Engineer: The target is a CBS domain-containing protein from Gammaproteobacteria: MDVKYLLRRKESANHFGVSPEQRLTDAVRLMMQHRIGSLVVMEDEKLVGIISERDVMRAADDHLDRFRDVQVKDVMTSDPVTCTAEMTVDDAMDTLLHNATGNRIRHLPVLSDGQLVGVISIGDIIQALLTETRFENRLLKHYIKNWPEEGL

The starting minibinder is: MSKKEERVEYIIELIELFKLYVRLLRTAILEAKFSPDEEEKEEYKKEIIILMNGLPRIFKIIKKELKKLGGFKEFIKEIN

Co-folded model of the target and the binder:
């Protein structure tokens, strides 16, 4: 399974972006309105960052009295780690867990031919692996074989 | 002059932040309890502490701004 296949299976057809100059409150509104955990940060059609709900939480914890004045660029991860659409899901998971930043990351922008085509999360990968027919088939076959066939 | 309108907008922004904290807290509690990865569980426990401390702080500011506006009834009138 590759990242391209995972993106095609996501119900969310669109990722959402903000500019570095927008207020953090604008990012919060978009995250809540669209029920999404991260936003890409775009400048002149170029990916320059990523900002997550956790980034918002940390910024608000530090700057609550000035939260309204915080800009996306002050909070975002600049030049984020990315993956390609051709990368395997296993390699994408490894990138999320073991990357050059030394930090655990949970959202990974996906590029195809240098163009942003989506964002995947650790949750997206885990969901795909858990619903993979091989894993579920093994569990279902086990339960079916051991399930009482008749009776209450 | 839209001082009243600015205050209403600020209250809305704080409410949205409060809602984001609640959503993160729900996830953090579930992951801290049920994640099979012990390192993940510890990270979520740290997040729970941040979120639990933050919610009353956000709510206190919301109450303060509502009082300056003229109370909750005035807020409801303004957003209708």
């Amino acid at each position: 399974m590759d990242v391209k296949y995972l993106l095609r299976r996501k119900e969310s057809a669109n990722h959402f972006g903000v500019s570095p100059e927008q207020r953090l409150t604008d990012a919060v509104r978009l995250m809540m309105q669209h029920r999404i955990g991260s936003l890409v940060v775009m400048e002149d059609e170029k990916l320059v960052g990523i900002i997550s709900e956790r980034d918002v939480m940390r910024a608000a914890d530090d700057h609550l009295d000035r939260f309204r004045d915080v800009q996306v660029k002050d909070v975002m991860t600049s030049d984020p780690v990315t993956c390609t659409a051709e990368m395997t899901v296993d390699d994408a998971m490894d990138t999320l867990l073991h990357n050059a930043t030394g930090n655990r990351i949970r959202h990974l922008p996906v590029l195809s031919d240098g163009q942003l085509v989506g964002v995947i999360s650790i949750g997206d990968i885990i969901q795909a692996l858990l619903t993979e027919t091989r894993f579920e088939n093994r569990l279902l076959k086990h339960y079916i074989k051991n399930w009482p066939e008749e009776g209450l | 002059m839209s001082k009243k309108e600015e205050r209403v907008e600020y209250i809305i922004e704080l409410i949205e932040l409060f809602k984001l904290y609640v959503r993160l807290l729900r996830t953090a509690i579930l992951e801290a309890k049920f994640s099979p990865d012990e390192e993940e569980k510890e990270e979520y426990k740290k997040e729970i502490i941040i979120l639990m401390n933050g919610l009353p702080r956000i709510f206190k500011i919301i109450k303060k701004e509502l009082k300056k506006l003229g109370g909750f009834k005035e807020f409801i009138k303004e957003i209708n």

Analyst: The structures and binding effects here are all computed, not measured, and may be mistaken.

Engineer: What does L20→V + E40→R + Y44→F do to the binder?

Analyst: It ranks lower than the start. In helix 1, L20 rests against the target's V28, M32, E53 and V56, but the shorter valine reaches only E53 and V56. In helix 2, E40 gives up salt bridges to the target's R104 and R106, and its replacement puts a positive charge near R106. Those losses may outweigh the new contacts, including F44's with R106.

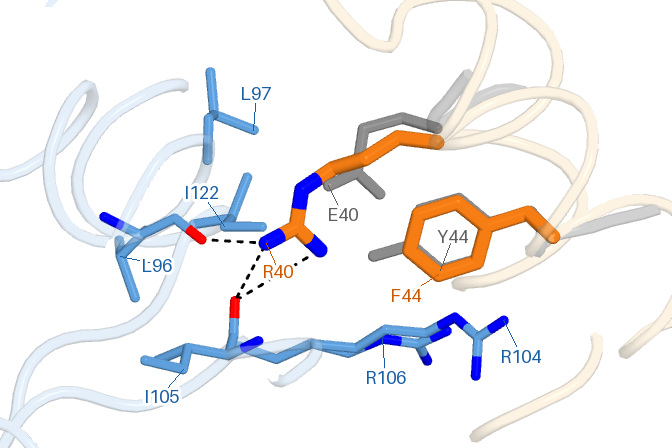
E40→R and Y44→F near the target's R104 and R106, with the old binder overlaid on the new pose, old side chains in gray, new ones in orange and target residues in blue. The close-ups each come from a single predicted structure, whose polar contacts are dashed; the discussion ignores those that don't recur across predictions.

Engineer: From the start again, what about L17→W + Y44→Q?

Analyst: That is expected to hurt badly. Tryptophan keeps L17's contacts with the target's A60 and F67 and extends to L24, V28 and V56, while Q44 hydrogen-bonds to its R54. However, the binder's E6, Y21 and E47 lose contacts, so the bulky ring may be displacing its neighbours.

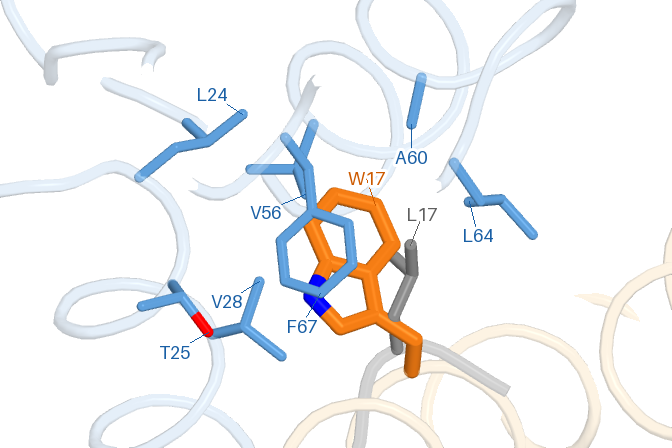
L17→W among the target's L24, V28, V56, A60 and F67.

Engineer: And L20→W + E40→V?

Analyst: It ranks far lower, and no reliable bound structure emerges. Tryptophan may be too large for leucine's spot by the target's V28 and V56, and valine cannot form E40's salt bridges.

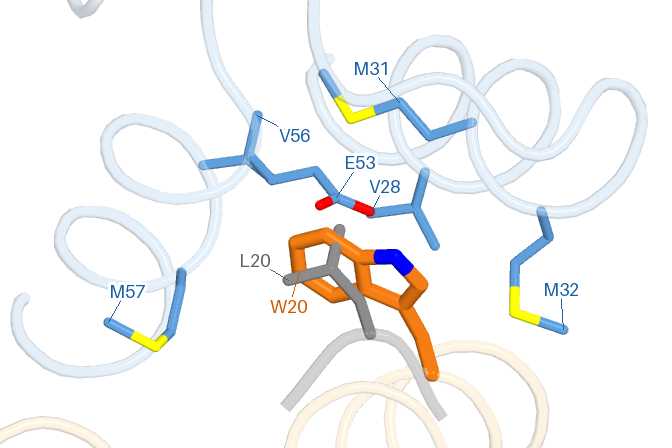
L20→W beside the target's V28, M32, E53 and V56.

Engineer: How does E6→D + Y44→F fare?

Analyst: This ranks higher and becomes the best design so far. D6 retains the salt bridge to the target's R68 on a shorter side chain. Y44 only grazed the target's R54 and R106, whereas phenylalanine lies against both. Dropping the hydroxyl may let the ring settle on those arginines, though either change could supply the gain.

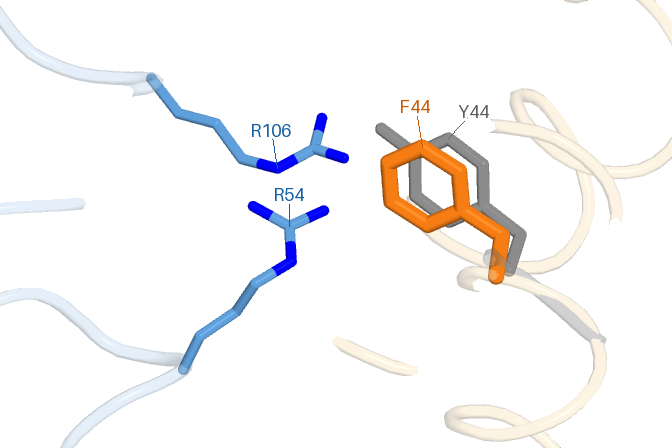
Y44→F with the target's R54 and R106.

Engineer: With D6 and F44 carried forward, what about E16→L + E40→V + F44→R?

Analyst: The combination is expected to hurt. L16 leans on the target's R29 and M32, where glutamate made little contact. But V40 forfeits the salt bridges to the target's R104 and R106, and R44 sets a positive charge by its R54 and R106, which probably repel it.

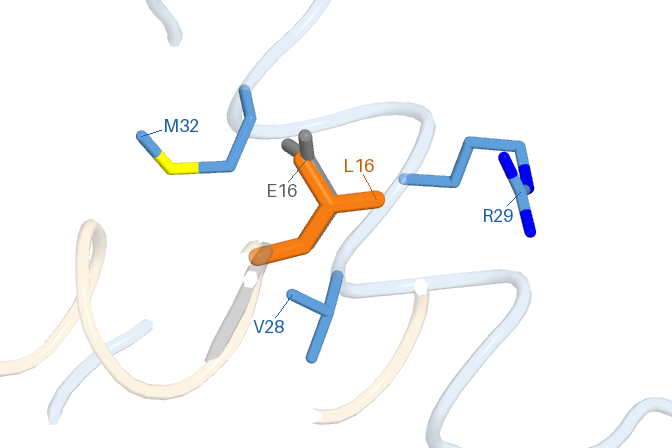
E16→L near the target's V28, R29 and M32.

Engineer: Suppose the binder takes L20→N + R57→L.

Analyst: It ranks much lower, with no dependable placement on the target. Asparagine is a polar substitute at a largely hydrophobic spot. Leucine also cannot reproduce the binder R57's salt bridge and backbone hydrogen bond to the target's D61. Either could be responsible.

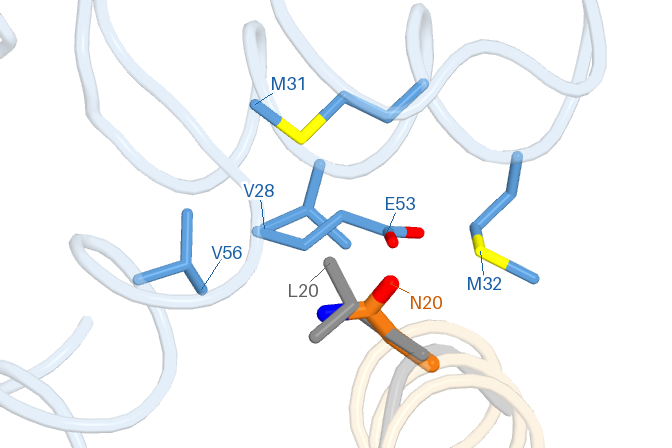
L20→N overlaid on the earlier design's pose, near the target's V28, M32 and V56.

Engineer: What happens with R23→A + D37→N + F44→W?

Analyst: The design ranks lower. The binder's R23 hydrogen-bonded to the backbone of the target's M31 and I36, touched M32 and R35, and paired with E53; alanine holds none of these. In the binder's loop, N37 loses aspartate's salt bridge to the target's R104. W44 keeps contact with R106 but not R54, so every change gives something up.

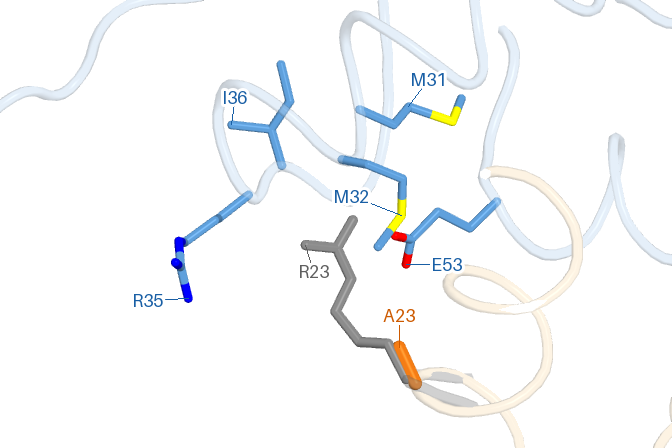
R23→A near the target's M31, M32, R35, I36 and E53.

Engineer: And D6→N + L51→M?

Analyst: It ranks about level, so the best design so far stays. N6 trades the salt bridge to the target's R68 for a hydrogen bond, and methionine, flexible and nonpolar, takes over leucine's contact with the target's M57. Both partners remain engaged, which may explain the tie.

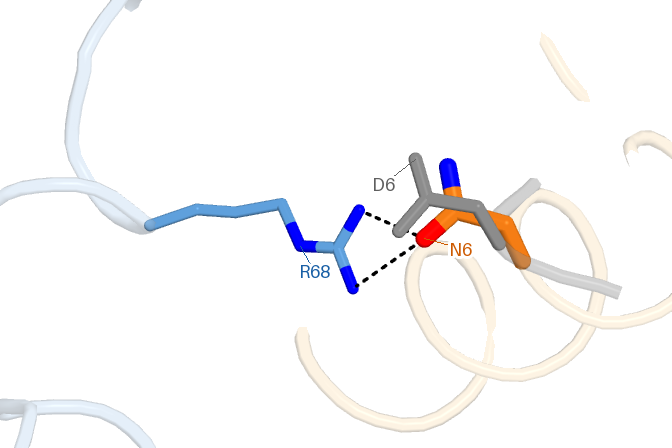
D6→N beside the target's R68.

Engineer: Where does Y10→H + E13→D + I58→L land?

Analyst: It ranks below the best design so far. H10 stays against the target's R68 and adds a hydrogen bond, and L58 still meets its L64. The clearest loss is at position 13, where glutamate bridged to the target's R23 and R68 but aspartate pairs with R29 instead. Glutamate's extra reach may matter here.

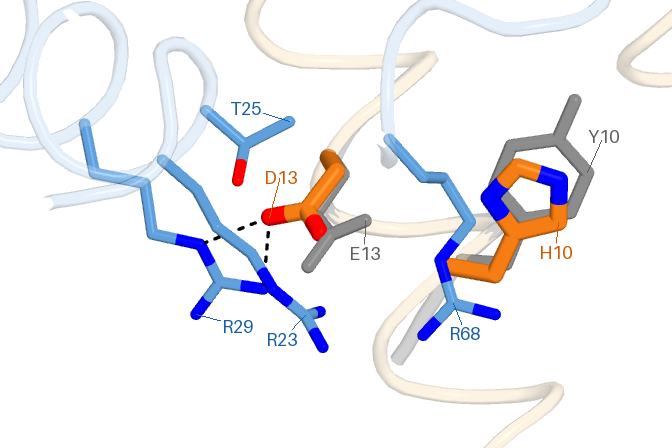
E13→D and Y10→H with the target's R23, T25, R29 and R68.

Engineer: What about Y21→K + L51→A?

Analyst: Expect it to hurt a great deal. Lysine still touches the target's M57 and gains a salt bridge to D61, but loses tyrosine's contact with A60 and its hydrogen bond to M57's backbone. Alanine falls short of M57. Thinner nonpolar cover there is a plausible cause, and the binder's D37 and E40 lose salt bridges too.

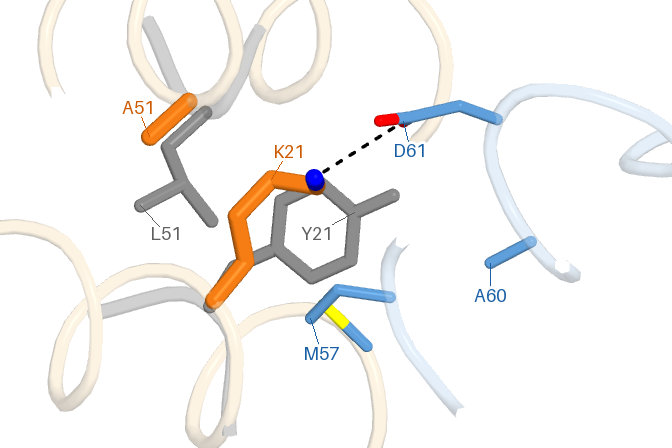
Y21→K and L51→A around the target's M57, A60 and D61.

Engineer: How about L20→I + L51→R?

Analyst: That ranks far lower. Isoleucine branches closer to the backbone than leucine and misses the target's M32 and V56, while the binder's nearby R23 loses its backbone hydrogen bonds. R51 still reaches the target's M57 but brings a like charge toward R54. Both shape and charge may contribute.

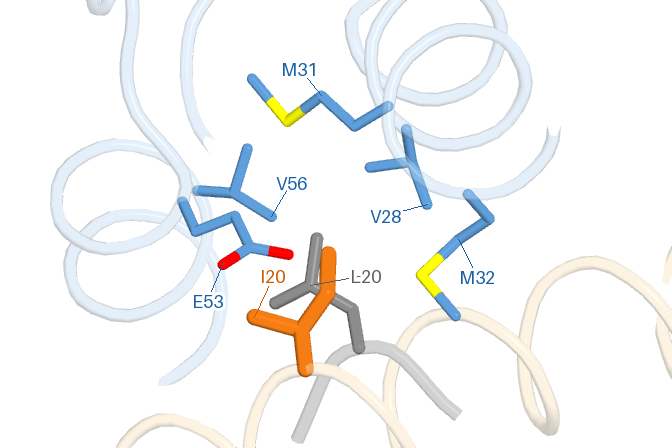
L20→I among the target's V28, M32, E53 and V56.

Engineer: What do you make of D6→Q + E47→L?

Analyst: It is expected to hurt severely. Q6 hardly reaches the target's R68, ending that salt bridge. L47 keeps glutamate's contact with the target's M57 but loses its pairing with R54, and the binder's L24 also leaves R54. Since a neutral asparagine was tolerated at position 6, I suspect the loss of E47, without proof.

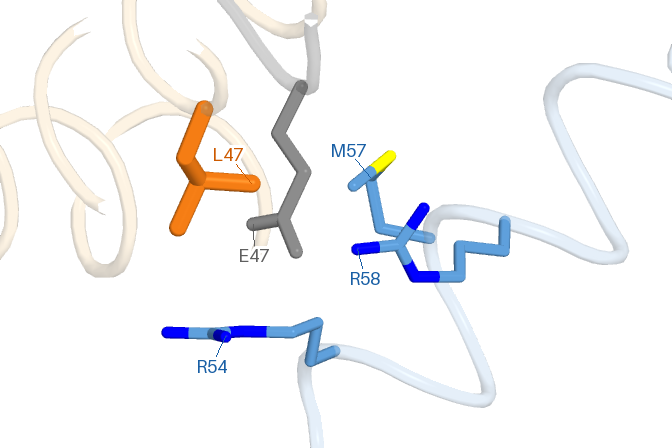
E47→L near the target's R54, M57 and R58.

Engineer: And Y10→D + L20→Y?

Analyst: The design ranks far lower, and its position on the target is uncertain. Aspartate removes the ring that lay against the target's R68, although its charge could suit arginine. Tyrosine brings bulk and a hydroxyl into leucine's mostly nonpolar site, which may be the bigger problem.

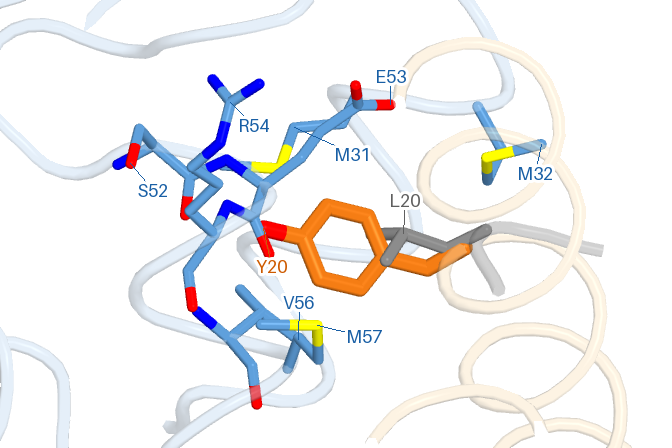
L20→Y overlaid on the earlier design's pose, near the target's M32, E53, V56 and M57.

Engineer: What is the outcome of Y10→F + L51→F?

Analyst: It ranks much lower. F10 still lies against the target's R68, and F51 against its M57. The binder's Y21 slips off A60 and its E47 off M57, perhaps from crowding by the new ring at 51, but the contacts do not really explain so large a drop.

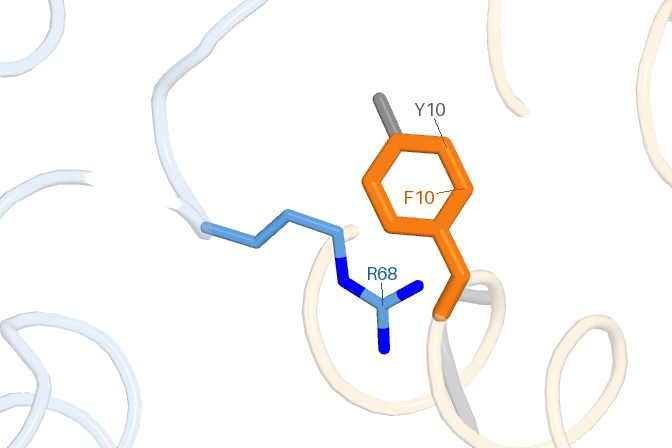
Y10→F beside the target's R68.

Engineer: How does E16→K + L17→W + L51→F compare?

Analyst: This is expected to hurt heavily, and the prediction yields no trustworthy complex. W17 and F51 have each appeared in a much poorer design already, suggesting trouble with big rings by the target's A60, F67 and M57. K16 also reverses a charge near its R29.

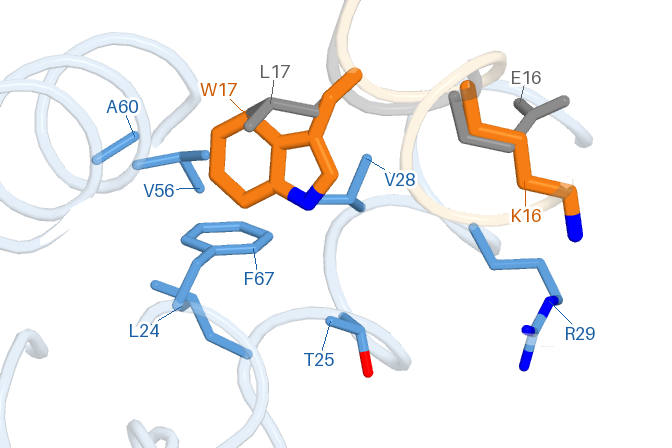
L17→W and E16→K overlaid on the earlier design's pose, near the target's V28, R29, A60 and F67.

Engineer: What about L20→F + I50→H?

Analyst: It ranks lower. Phenylalanine keeps leucine's partners and adds the target's M31, but the binder's K19 comes away from M32 and its L24 from R54 and M57. H50 retains isoleucine's contact with the target's M57 but not D61. The ring at 20 may gain its contact at the expense of its neighbours.

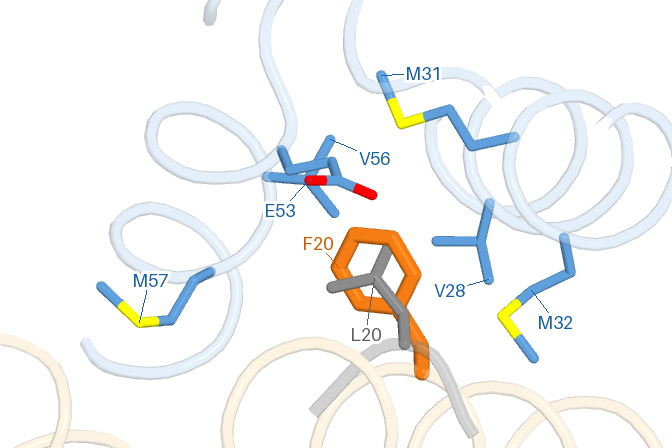
L20→F among the target's V28, M31, M32, E53 and V56.

Engineer: And E16→D + Y21→F + R23→Q?

Analyst: The ranking is essentially unchanged, and the changes are not kept. F21 still covers the target's M57 and A60 without the hydrogen bond. Q23 retains only M32 from arginine's network, while D16 gains a salt bridge to the target's R29. Either that gain compensates, or the lost polar contacts matter less than they appear to.

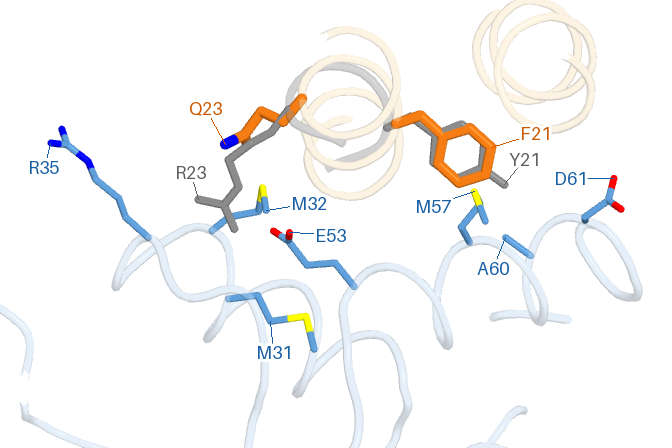
R23→Q and Y21→F with the target's M32, E53, M57 and A60.

Engineer: What does Y10→K + A28→V + E40→D do?

Analyst: It ranks higher and takes over as the best design so far. K10 lies along the target's R68 as tyrosine did, despite the like charge. V28 brushes the target's R54, where alanine had no steady contact. D40 concentrates on R104, which the binder's D37 releases, and leaves R106, while the binder's E31 gains salt bridges to R54 and R106. That rearranged pairing may be the benefit, though no single change can be credited.

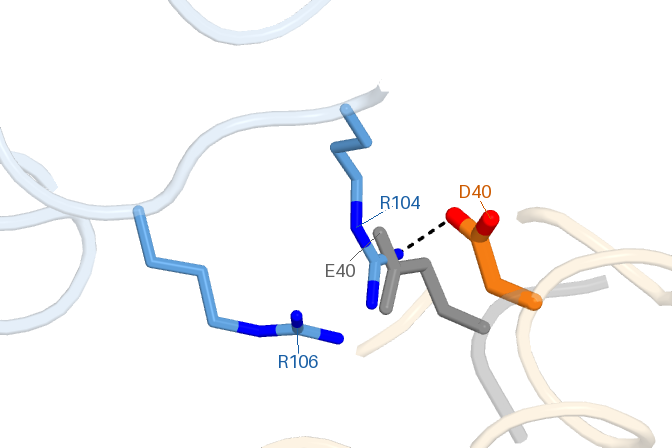
E40→D with the target's R104 and R106.

Engineer: Which design is best overall?

Analyst: That one, which ranks above the start and has a confidently predicted interface. It carries E6→D + Y10→K + A28→V + E40→D + Y44→F: MSKKEDRVEKIIELIELFKLYVRLLRTVILEAKFSPDEEDKEEFKKEIIILMNGLPRIFKIIKKELKKLGGFKEFIKEIN

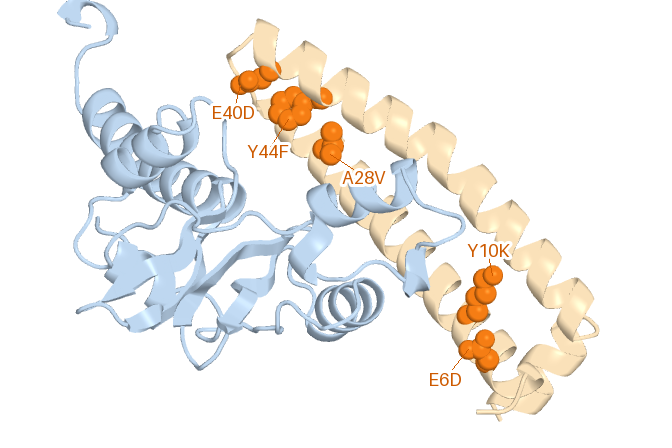
The final complex, with the target in pale blue, the binder in pale orange and side chains that differ from the start as orange spheres.

Engineer: So what does this target want from a binder?

Analyst: The predictions favor medium-sized hydrophobic side chains at the centre and acids facing the surrounding arginines, though every design combined changes, so individual preferences are inferred.

In the binder's helix 1, they favor L17 against the target's A60 and F67, L20 against V28, M32 and V56, L24 by R54 and M57, and tyrosine or phenylalanine at 21 over M57 and A60. In helix 2, I50 and a leucine or methionine at 51 cover the target's M57, while I58 and I61 meet its L64.

Around that centre, the favored pairings put the binder's E13 with the target's R23 and R68, E31 and E47 with R54 and R106, an acid at 40 with R104, and a short aspartate or asparagine at 6 with R68. The binder's R23 and R57 answer the target's E53 and D61, although glutamine at 23 was tolerated in one combination. Phenylalanine is the preferred residue at 44, but its contacts are not evident in the final complex.

The predictions argue against replacing L20, since every design that did so ranks lower. They also disfavor tryptophan at 17, alanine or phenylalanine at 51, removing the acid at 40 or 47, and arginine at 40, 44 or 51, close to the target's own arginines.